Q: The target is a phospholipid-binding protein from Neocallimastigaceae.

Target sequence: MFTVTSKSFTNKGPLDIKYSNFGEDVNPELTWTNVPEGTKSFCIINDDPDCPIGTWVHWLVKNIPANVNSVPENSVPGEEVTTSWGVKGYKGPRPPSGTHRYFFKVYALKTETMKANNVDDFYKEAEANKIAVAEIYGTFSKPK

Starting minibinder: NEREEELRELLEFLEDLAAEAEAAERDGNEEAAIALISMFAAWYAYIEERFGGEPFSEETREQFERYKRLYREYRRRQ

Folding the sequences together gives this model.
């Protein structure tokens, strides 16, 4: 099964402040394995579905080469796309209240490239061209 | 109480968004400014619906009205 893990956090466990907007604001490490046959590229979506005003997107990366199986901390493995924050690049958790889940989704895609340049087009294109999706999530609450 | 604390946290978050939007405006970062004022407006509406009773200061309400006008200007350029 196409699977993603992290050296930075345990699935369903807490995200260290390092990976949040209150800390170093850098992406965690991700490693994926059991890549499906026919994969031509990957993309990454990091989003928060627990936001009461709608799913909030924190990181979008497209055009990750098929021979790439991991991303180190604070590293860009492909081309970053403008997120819900209006910026290109990772912007970590900043929940106004409560504990939110932050999903890191790695899409194995049947195409070599994606054309999407905004959030809505990114999701649409990723879903249309996916072979498989692997996901892991961490939790975060605003520091007291 | 917990409901009052939640409201306080959300109002503080609105202030933070306004500060970031002002910085994006000053820096000429139009994409970030549009996203931040849109986020402000969405959270403003959420707070109003959830808590009622006009929980906003006059300053916050004036900022919301300013952001509605600013958003229309940005949208016309898109």
């Amino acid at each position: 099964m196409f699977t993603v893990t992290s050296k930075s956090f345990t699935n369903k466990g807490p995200l260290d402040i390092k990976y949040s907007n209150f800390g170093e604001d850098v992406n965690p490490e991700l490693t994926w394995t059991n890549v499906p046959e026919g994969t031509k590229s990957f993309c990454i979506i990091n989003d928060d579905p627990d936001c009461p005003i709608g799913t909030w997107v924190h990181w979008l990366v497209k055009n990750i080469p098929a021979n790439v199986n991991s991303v180190p901390e604070n590293s860009v493995p492909g081309e970053e796309v403008t997120t819900s924050w209006g910026v290109k690049g990772y912007k970590g958790p900043r929940p106004p209240s409560g504990t939110h889940r932050y999903f890191f989704k790695v899409y194995a895609l049947k195409t070599e490239t994606m054309k999407a340049n905004n959030v809505d087009d990114f999701y649409k294109e990723a879903e249309a061209n996916k072979i498989a999706v692997a996901e892991i999530y961490g939790t975060f609450s605003k520091p007291k | 109480n917990e409901r009052e604390e939640e409201l306080r946290e959300l109002l503080e978050f609105l202030e933070d968004l306004a500060a970031e939007a002002e910085a994006a405006e000053r820096d000429g970062n139009e994409e970030a400014a549009i996203a931040l004022i849109s986020m402000f407006a969405a959270w403003y509406a959420y707070i109003e619906e959830r808590f009622g009773g006009e929980p906003f200061s006059e300053e916050t309400r004036e900022q919301f009205e300013r952001y509605k006008r600013l958003y229309r200007e940005y949208r016309r350029r898109q």

A: Every structure and binding effect described here is a computational prediction, not a measurement.

Q: What does L to I at position 36 of the binder do?

A: The mutant scores level with the starting design, which remains the template, the best design so far on which replacements are made. L36, in helix 2, rests against the target's W85. Isoleucine hardly reaches that ring, but the binder's L17 now meets it, which may compensate.

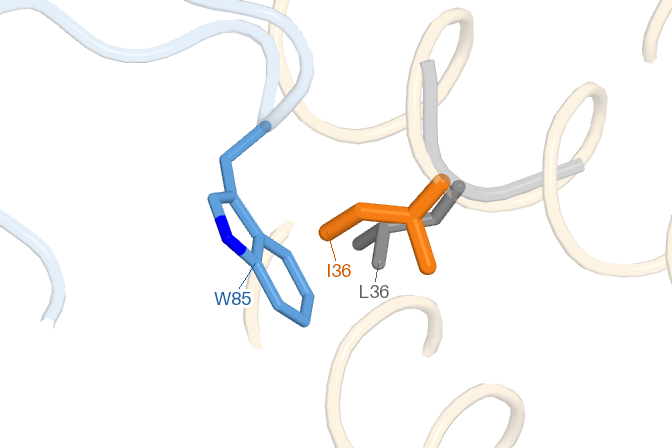
L36I near target W85, with the old side chain gray, the new one orange and target residues blue, as in all close-ups. The close-ups each come from a single predicted structure, whose polar contacts are dashed; some don't hold up in repeat predictions, and the text doesn't count them.

Q: What about E to D at position 9 with A to K at position 32?

A: Together they are expected to enhance affinity greatly, and this mutant becomes the template. In helix 1, E9 only brushes the target's P96, S97 and K142, whereas the shorter aspartate forms a salt bridge with K142. In helix 2, A32 has a backbone hydrogen bond to target G86; lysine instead lies against target V87, presumably using the hydrocarbon part of its side chain. Either replacement could be responsible.

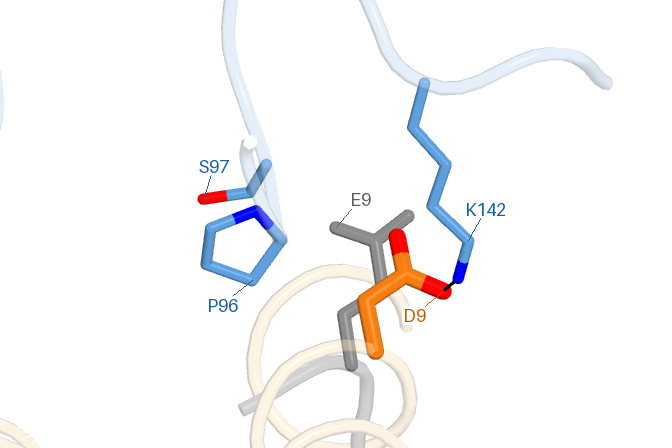
E9D with target P96, S97 and K142.

Q: And E to Y at position 20, plus Y to L at position 46?

A: That scores far below the template. Position 20, in helix 1, trades a salt bridge with target R94 for a hydrogen bond to N21. In helix 2, Y46 lies against target P52, and leucine touches both P52 and I53. Losing the charge pair or the broad aromatic ring could be costly, but the effects cannot be separated.

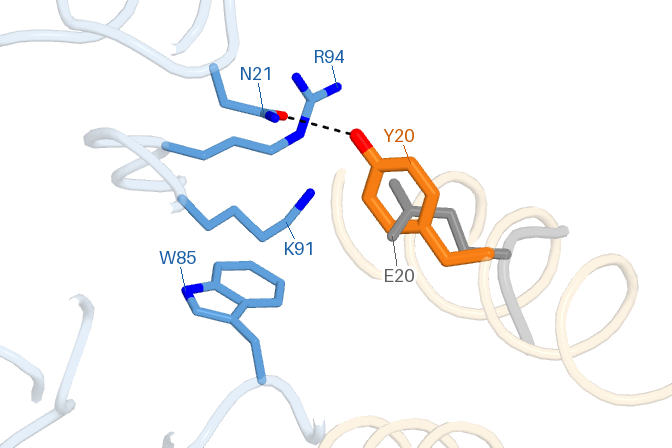
E20Y with target N21, W85, K91 and R94.

Q: How does K to L at position 32 fare?

A: It is expected to reduce affinity. Lysine reaches the target's V87, while leucine only skims W85, G86 and V87, and the binder's A35 and L36 lose their hold on W85. Reach seems to matter more here than hydrophobicity.

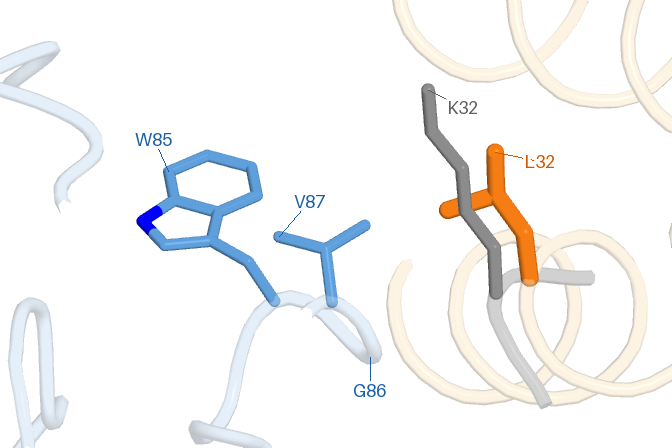
K32L with target W85, G86 and V87.

Q: What happens with E to D at position 31?

A: Predicted affinity is about the same, so the template stays. E31, in helix 2, sits against target T82 and hydrogen bonds to it. The shorter aspartate gives that up and just grazes G86, suggesting that the T82 contact contributes little.

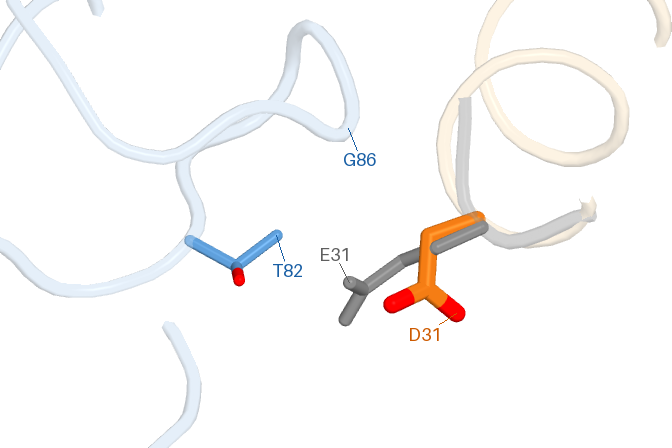
E31D with target T82 and G86.

Q: Take D to Y at position 9 and L to I at position 17.

A: A large reduction in affinity is expected. Tyrosine leans on target P96 but cannot keep the salt bridge to K142. L17, also in helix 1, has a faint contact with target W85, and isoleucine has no lasting contact at all. The binder moves, pulling its E31 from T82 and its K32 from V87, so the cost may be spread across the interface.

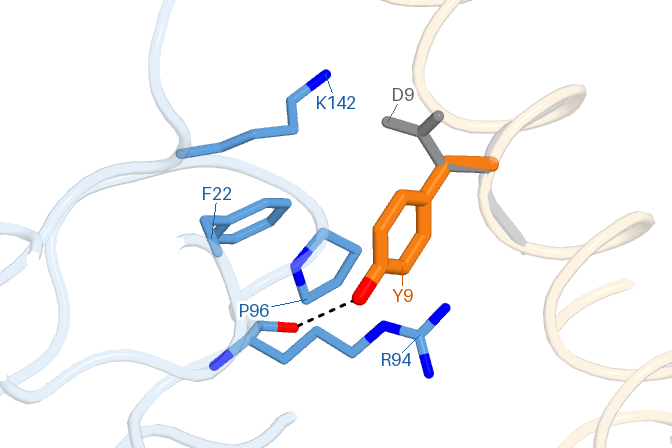
D9Y with target F22, R94, P96 and K142, the old binder overlaid on the new placement.

Q: What of E to L at position 31 and M to L at position 39?

A: The pair scores below the template. L31 loses the hydrogen bond to target T82, though aspartate loses it too without penalty. Suspicion therefore leans toward position 39 in helix 2. Leucine still meets target W56 and W85, but a branched side chain may fit these rings less well than flexible methionine.

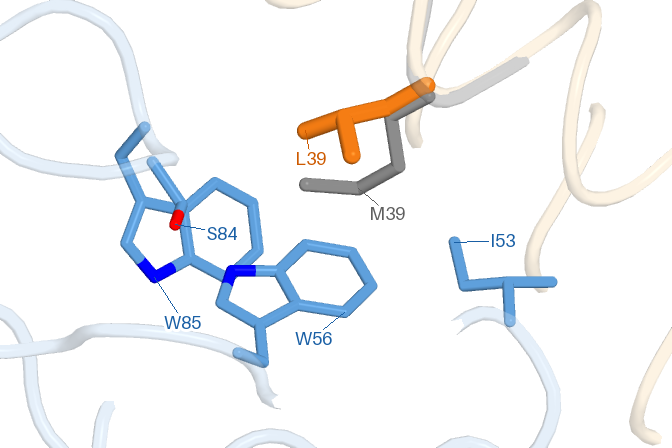
M39L with target I53, W56, S84 and W85.

Q: And E to H at position 31 with W to R at position 43?

A: This mutant falls far below the template, and its placement on the target is too uncertain to assign contacts. In the template, E31 bonds to target T82, and W43, in helix 2, covers target C51, P52, I53 and P96. A charged arginine is plausibly a poor match for that nonpolar patch, although the histidine may contribute.

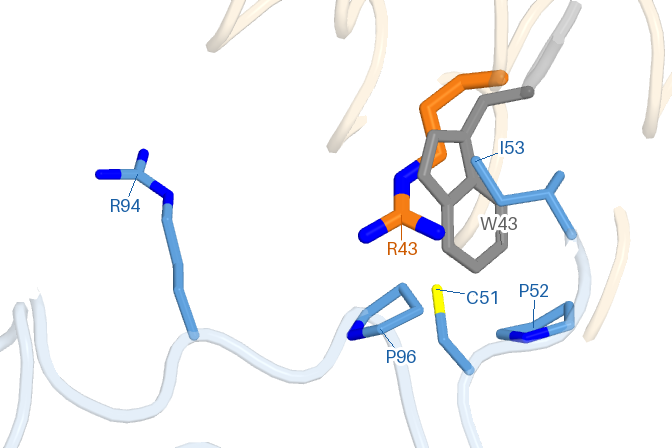
W43R with target C51, P52, I53, R94 and P96.

Q: What follows from A to N at position 35?

A: Affinity is expected to drop sharply. A35, in helix 2, sits against target W85. Asparagine keeps that contact and adds K91, but the binder's E31 leaves T82 and its A42 leaves I53. A larger, polar group here probably disturbs how the helix is seated.

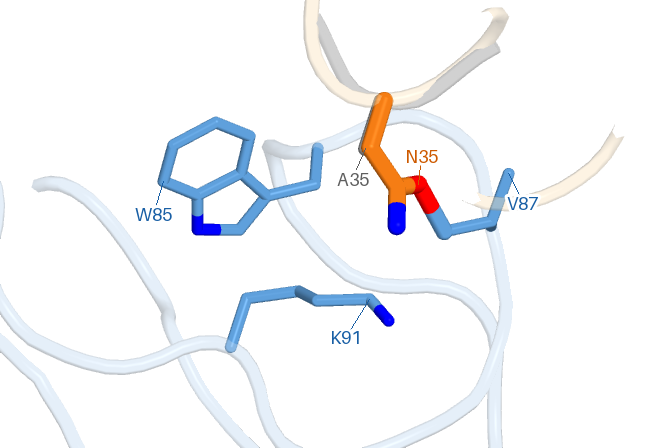
A35N with target W85, V87 and K91, the old binder overlaid on the new placement.

Q: How about L to V at position 10 and K to A at position 32?

A: They are expected to reduce affinity. Valine in helix 1 preserves leucine's contact with target P96. Alanine, however, only brushes the target's W85 to V87 loop, and the binder's E31 loses its hydrogen bond to T82. This echoes leucine at position 32 and again points to lysine's reach, though valine may share the cost.

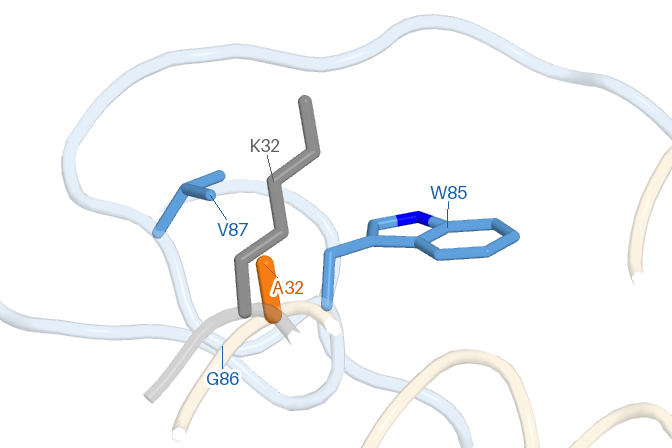
K32A with target W85, G86 and V87.

Q: What about F to L at position 13 with A to D at position 35?

A: The mutant scores far below the template, with no reliable binding arrangement. F13, in helix 1, normally lies against target R94 and P96, and leucine offers less surface for that. Aspartate puts a charge where alanine meets target W85. Given the asparagine result, position 35 alone might be enough to explain the drop.

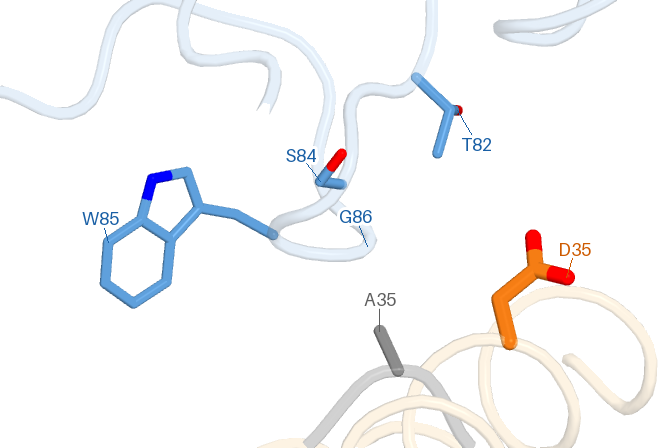
A35D with target T82, S84, W85 and G86.

Q: And D to P at position 16?

A: That is expected to reduce affinity greatly. D16 forms a salt bridge with target R94, which proline scarcely contacts, and the binder's A35 slips off W85. Proline also lacks the backbone NH that a helix needs, so it may distort helix 1.

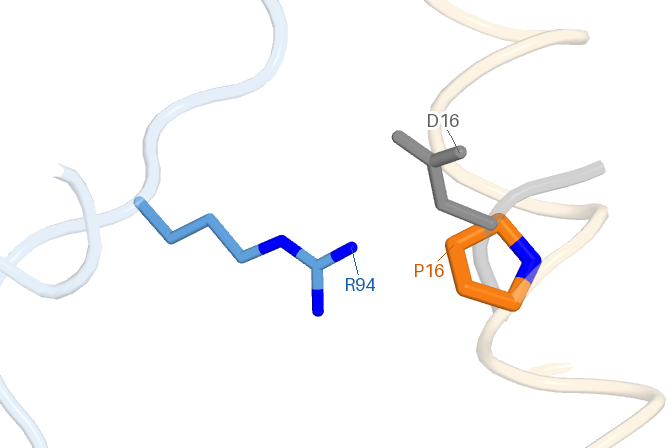
D16P with target R94.

Q: What do A to H at position 35 and M to F at position 39 do?

A: They score far below the template. Histidine meets target S84 and G86 instead of W85, while phenylalanine keeps W56 and W85 and adds I53. Extra contact need not mean a better fit: these bulky rings, a helical turn apart, probably crowd the target's W85 loop.

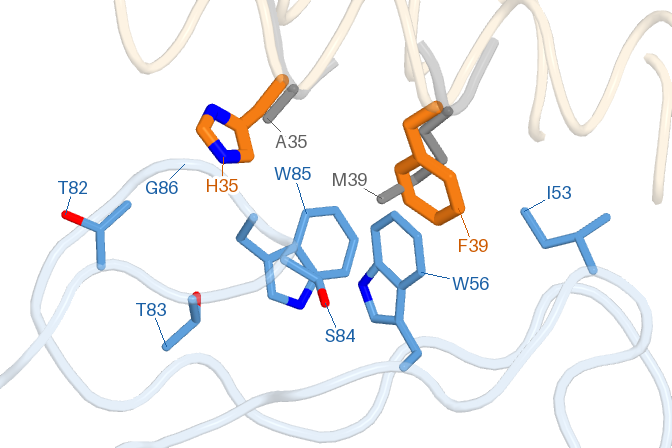
M39F and A35H with target I53, W56 and the stretch from T82 to G86.

Q: How does F to I at position 13 fare alongside L to K at position 17?

A: Far below the template, and the model cannot place the binder with confidence. Isoleucine removes the ring that lies against target R94 and P96. Lysine replaces a leucine at the edge of target W85, adding positive charge to a helix that faces R94. Either could be harmful.

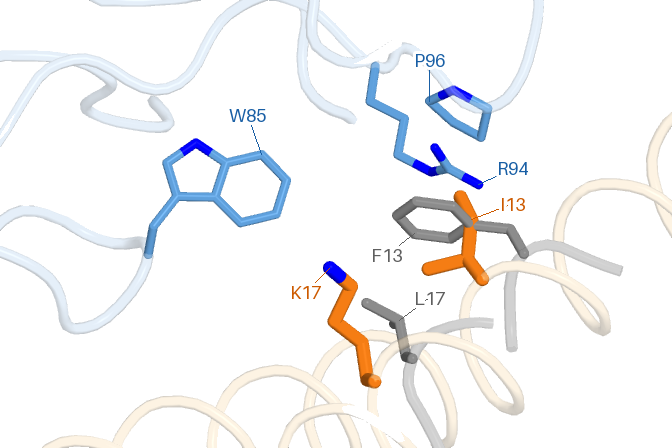
F13I and L17K with target W85, R94 and P96.

Q: What about L to M at position 10?

A: Expected affinity hardly changes, and the template is kept. Leucine rests on target P96, whereas methionine only grazes P96 and S97, and the binder's A35 loses contact with W85. A snug fit at position 10 appears dispensable.

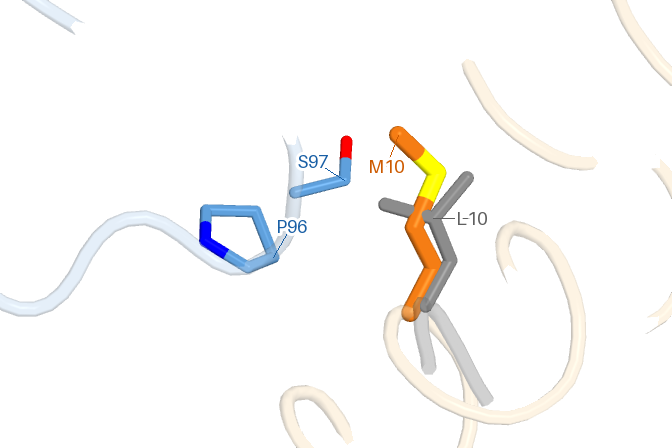
L10M with target P96 and S97.

Q: And A to G at position 35?

A: This is expected to enhance affinity, and the mutant becomes the template. Unlike alanine, glycine makes only glancing contact with target W85 and V87, but the binder settles differently. Its F13 gains target P95, L17 gains R94 and I34 gains V87, while D9 parts from K142 and E31 from T82. Every larger residue tried here appears in a poorer mutant, so removing the methyl group probably makes room for a better overall fit.

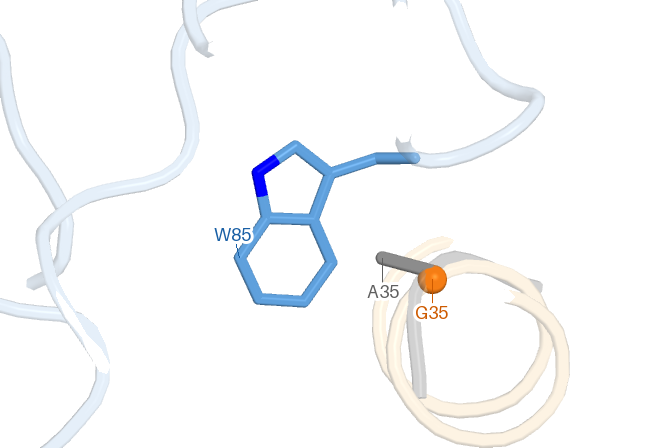
A35G with target W85, the old binder overlaid on the new placement.

Q: What does M to L at position 39 do on this template?

A: It scores far below it. Methionine now touches target W56, W85 and R94; leucine keeps the tryptophans but misses R94. The binder shifts, undoing the new contacts of its F13, L17 and I34. Salt bridges appear from binder D9 and E12 to K142, and from E20 to K91, yet they do not compensate. Methionine's long, unbranched shape seems to support the favored placement.

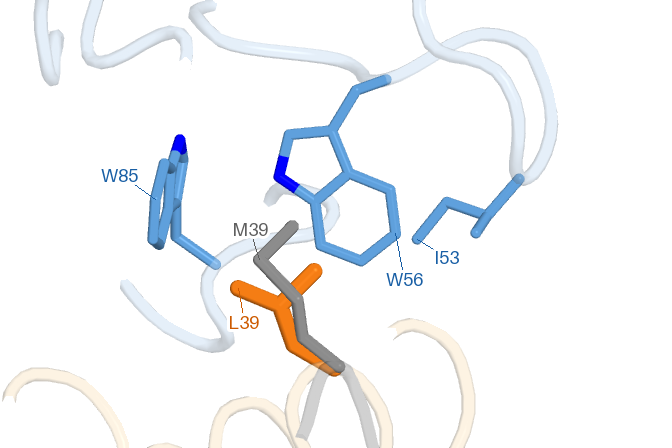
M39L with target I53, W56 and W85, the old binder overlaid on the new placement.

Q: Consider D to E at position 16 with W to Y at position 43.

A: The pair scores above the template and takes its place. D16 by now only brushes target R94, while the longer glutamate forms a salt bridge with K142. Tyrosine gives up target C51 but still covers P52, I53 and P96, so a smaller aromatic ring seems sufficient. The binder's E31 gains V87, and its L17 and E20 let go of R94. Neither replacement can be credited alone.

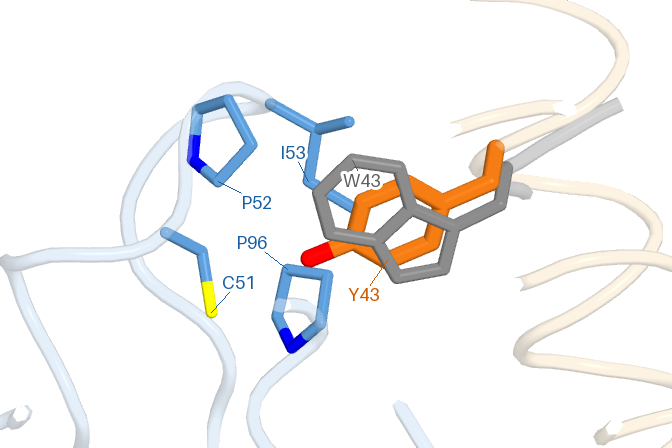
W43Y with target C51, P52, I53 and P96.

Q: And E to L at position 31 with A to E at position 45?

A: That scores about even with the template, which stays. Leucine lies against target V87 just as glutamate does, and position 45, in helix 2, has no persistent target contact either way. The binder's Y71 gains a hydrogen bond to the backbone of target G86 while its F13 loses R94, changes that may offset each other.

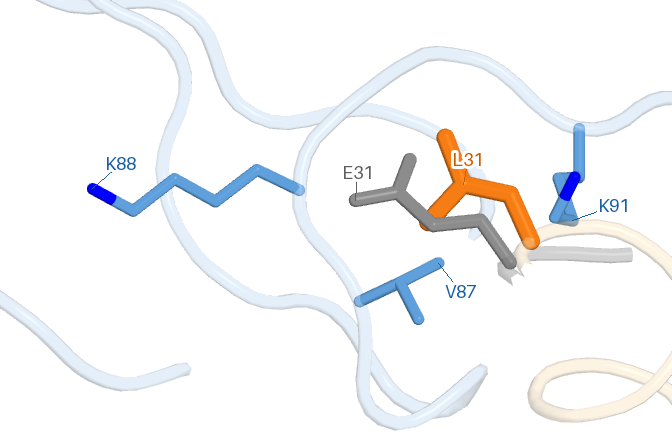
E31L with target V87, K88 and K91.

Q: Which design is best overall?

A: The one carrying E9D, D16E, A32K, A35G and W43Y. It scores far above the start, and its interface is predicted with confidence.

Final sequence: NEREEELRDLLEFLEELAAEAEAAERDGNEEKAIGLISMFAAYYAYIEERFGGEPFSEETREQFERYKRLYREYRRRQ

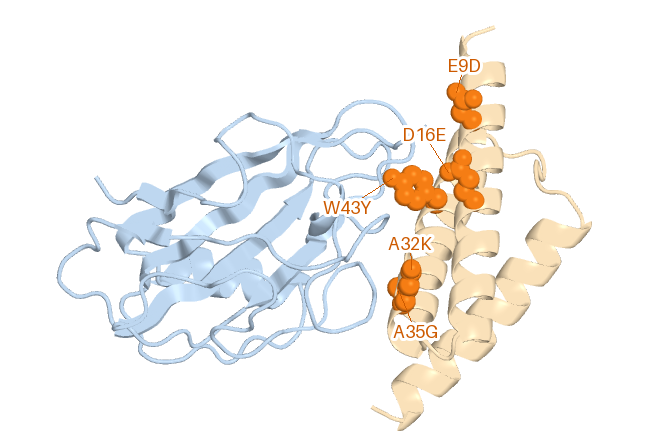
The final complex, with the target pale blue, the binder pale orange and side chains that differ from the start as orange spheres.

Q: What does this target want from a binder?

A: The predictions favor a close, largely nonpolar fit led by helix 2. They prefer flexible methionine at binder position 39, against target W56, W85 and R94, and glycine at 35 beside the W85 loop. The best design also has aromatic rings at 43 and 46 on the target's P52 and I53 patch, and F13 along target R94 to P96, although these positions are only ever varied together with others.

Around that core, the binder's S38 hydrogen bonds to the backbone of target W85, its L36 meets R94 and A42 meets W56, and its E31, I34, Y71 and Y74 line target G86 and V87. An acidic residue on helix 1, finally E16, pairs with target K142. Lysine is favored at 32, though its V87 contact does not persist in the final design. Positions 10, 31, 36 and 45 tolerate some change.

The predictions argue against larger side chains at 35, leucine at 32 or 39, proline at 16 and, less certainly, arginine at 43 or loss of the ring at 13. Added salt bridges do not appear to make up for a poorer fit around the target's tryptophans and prolines.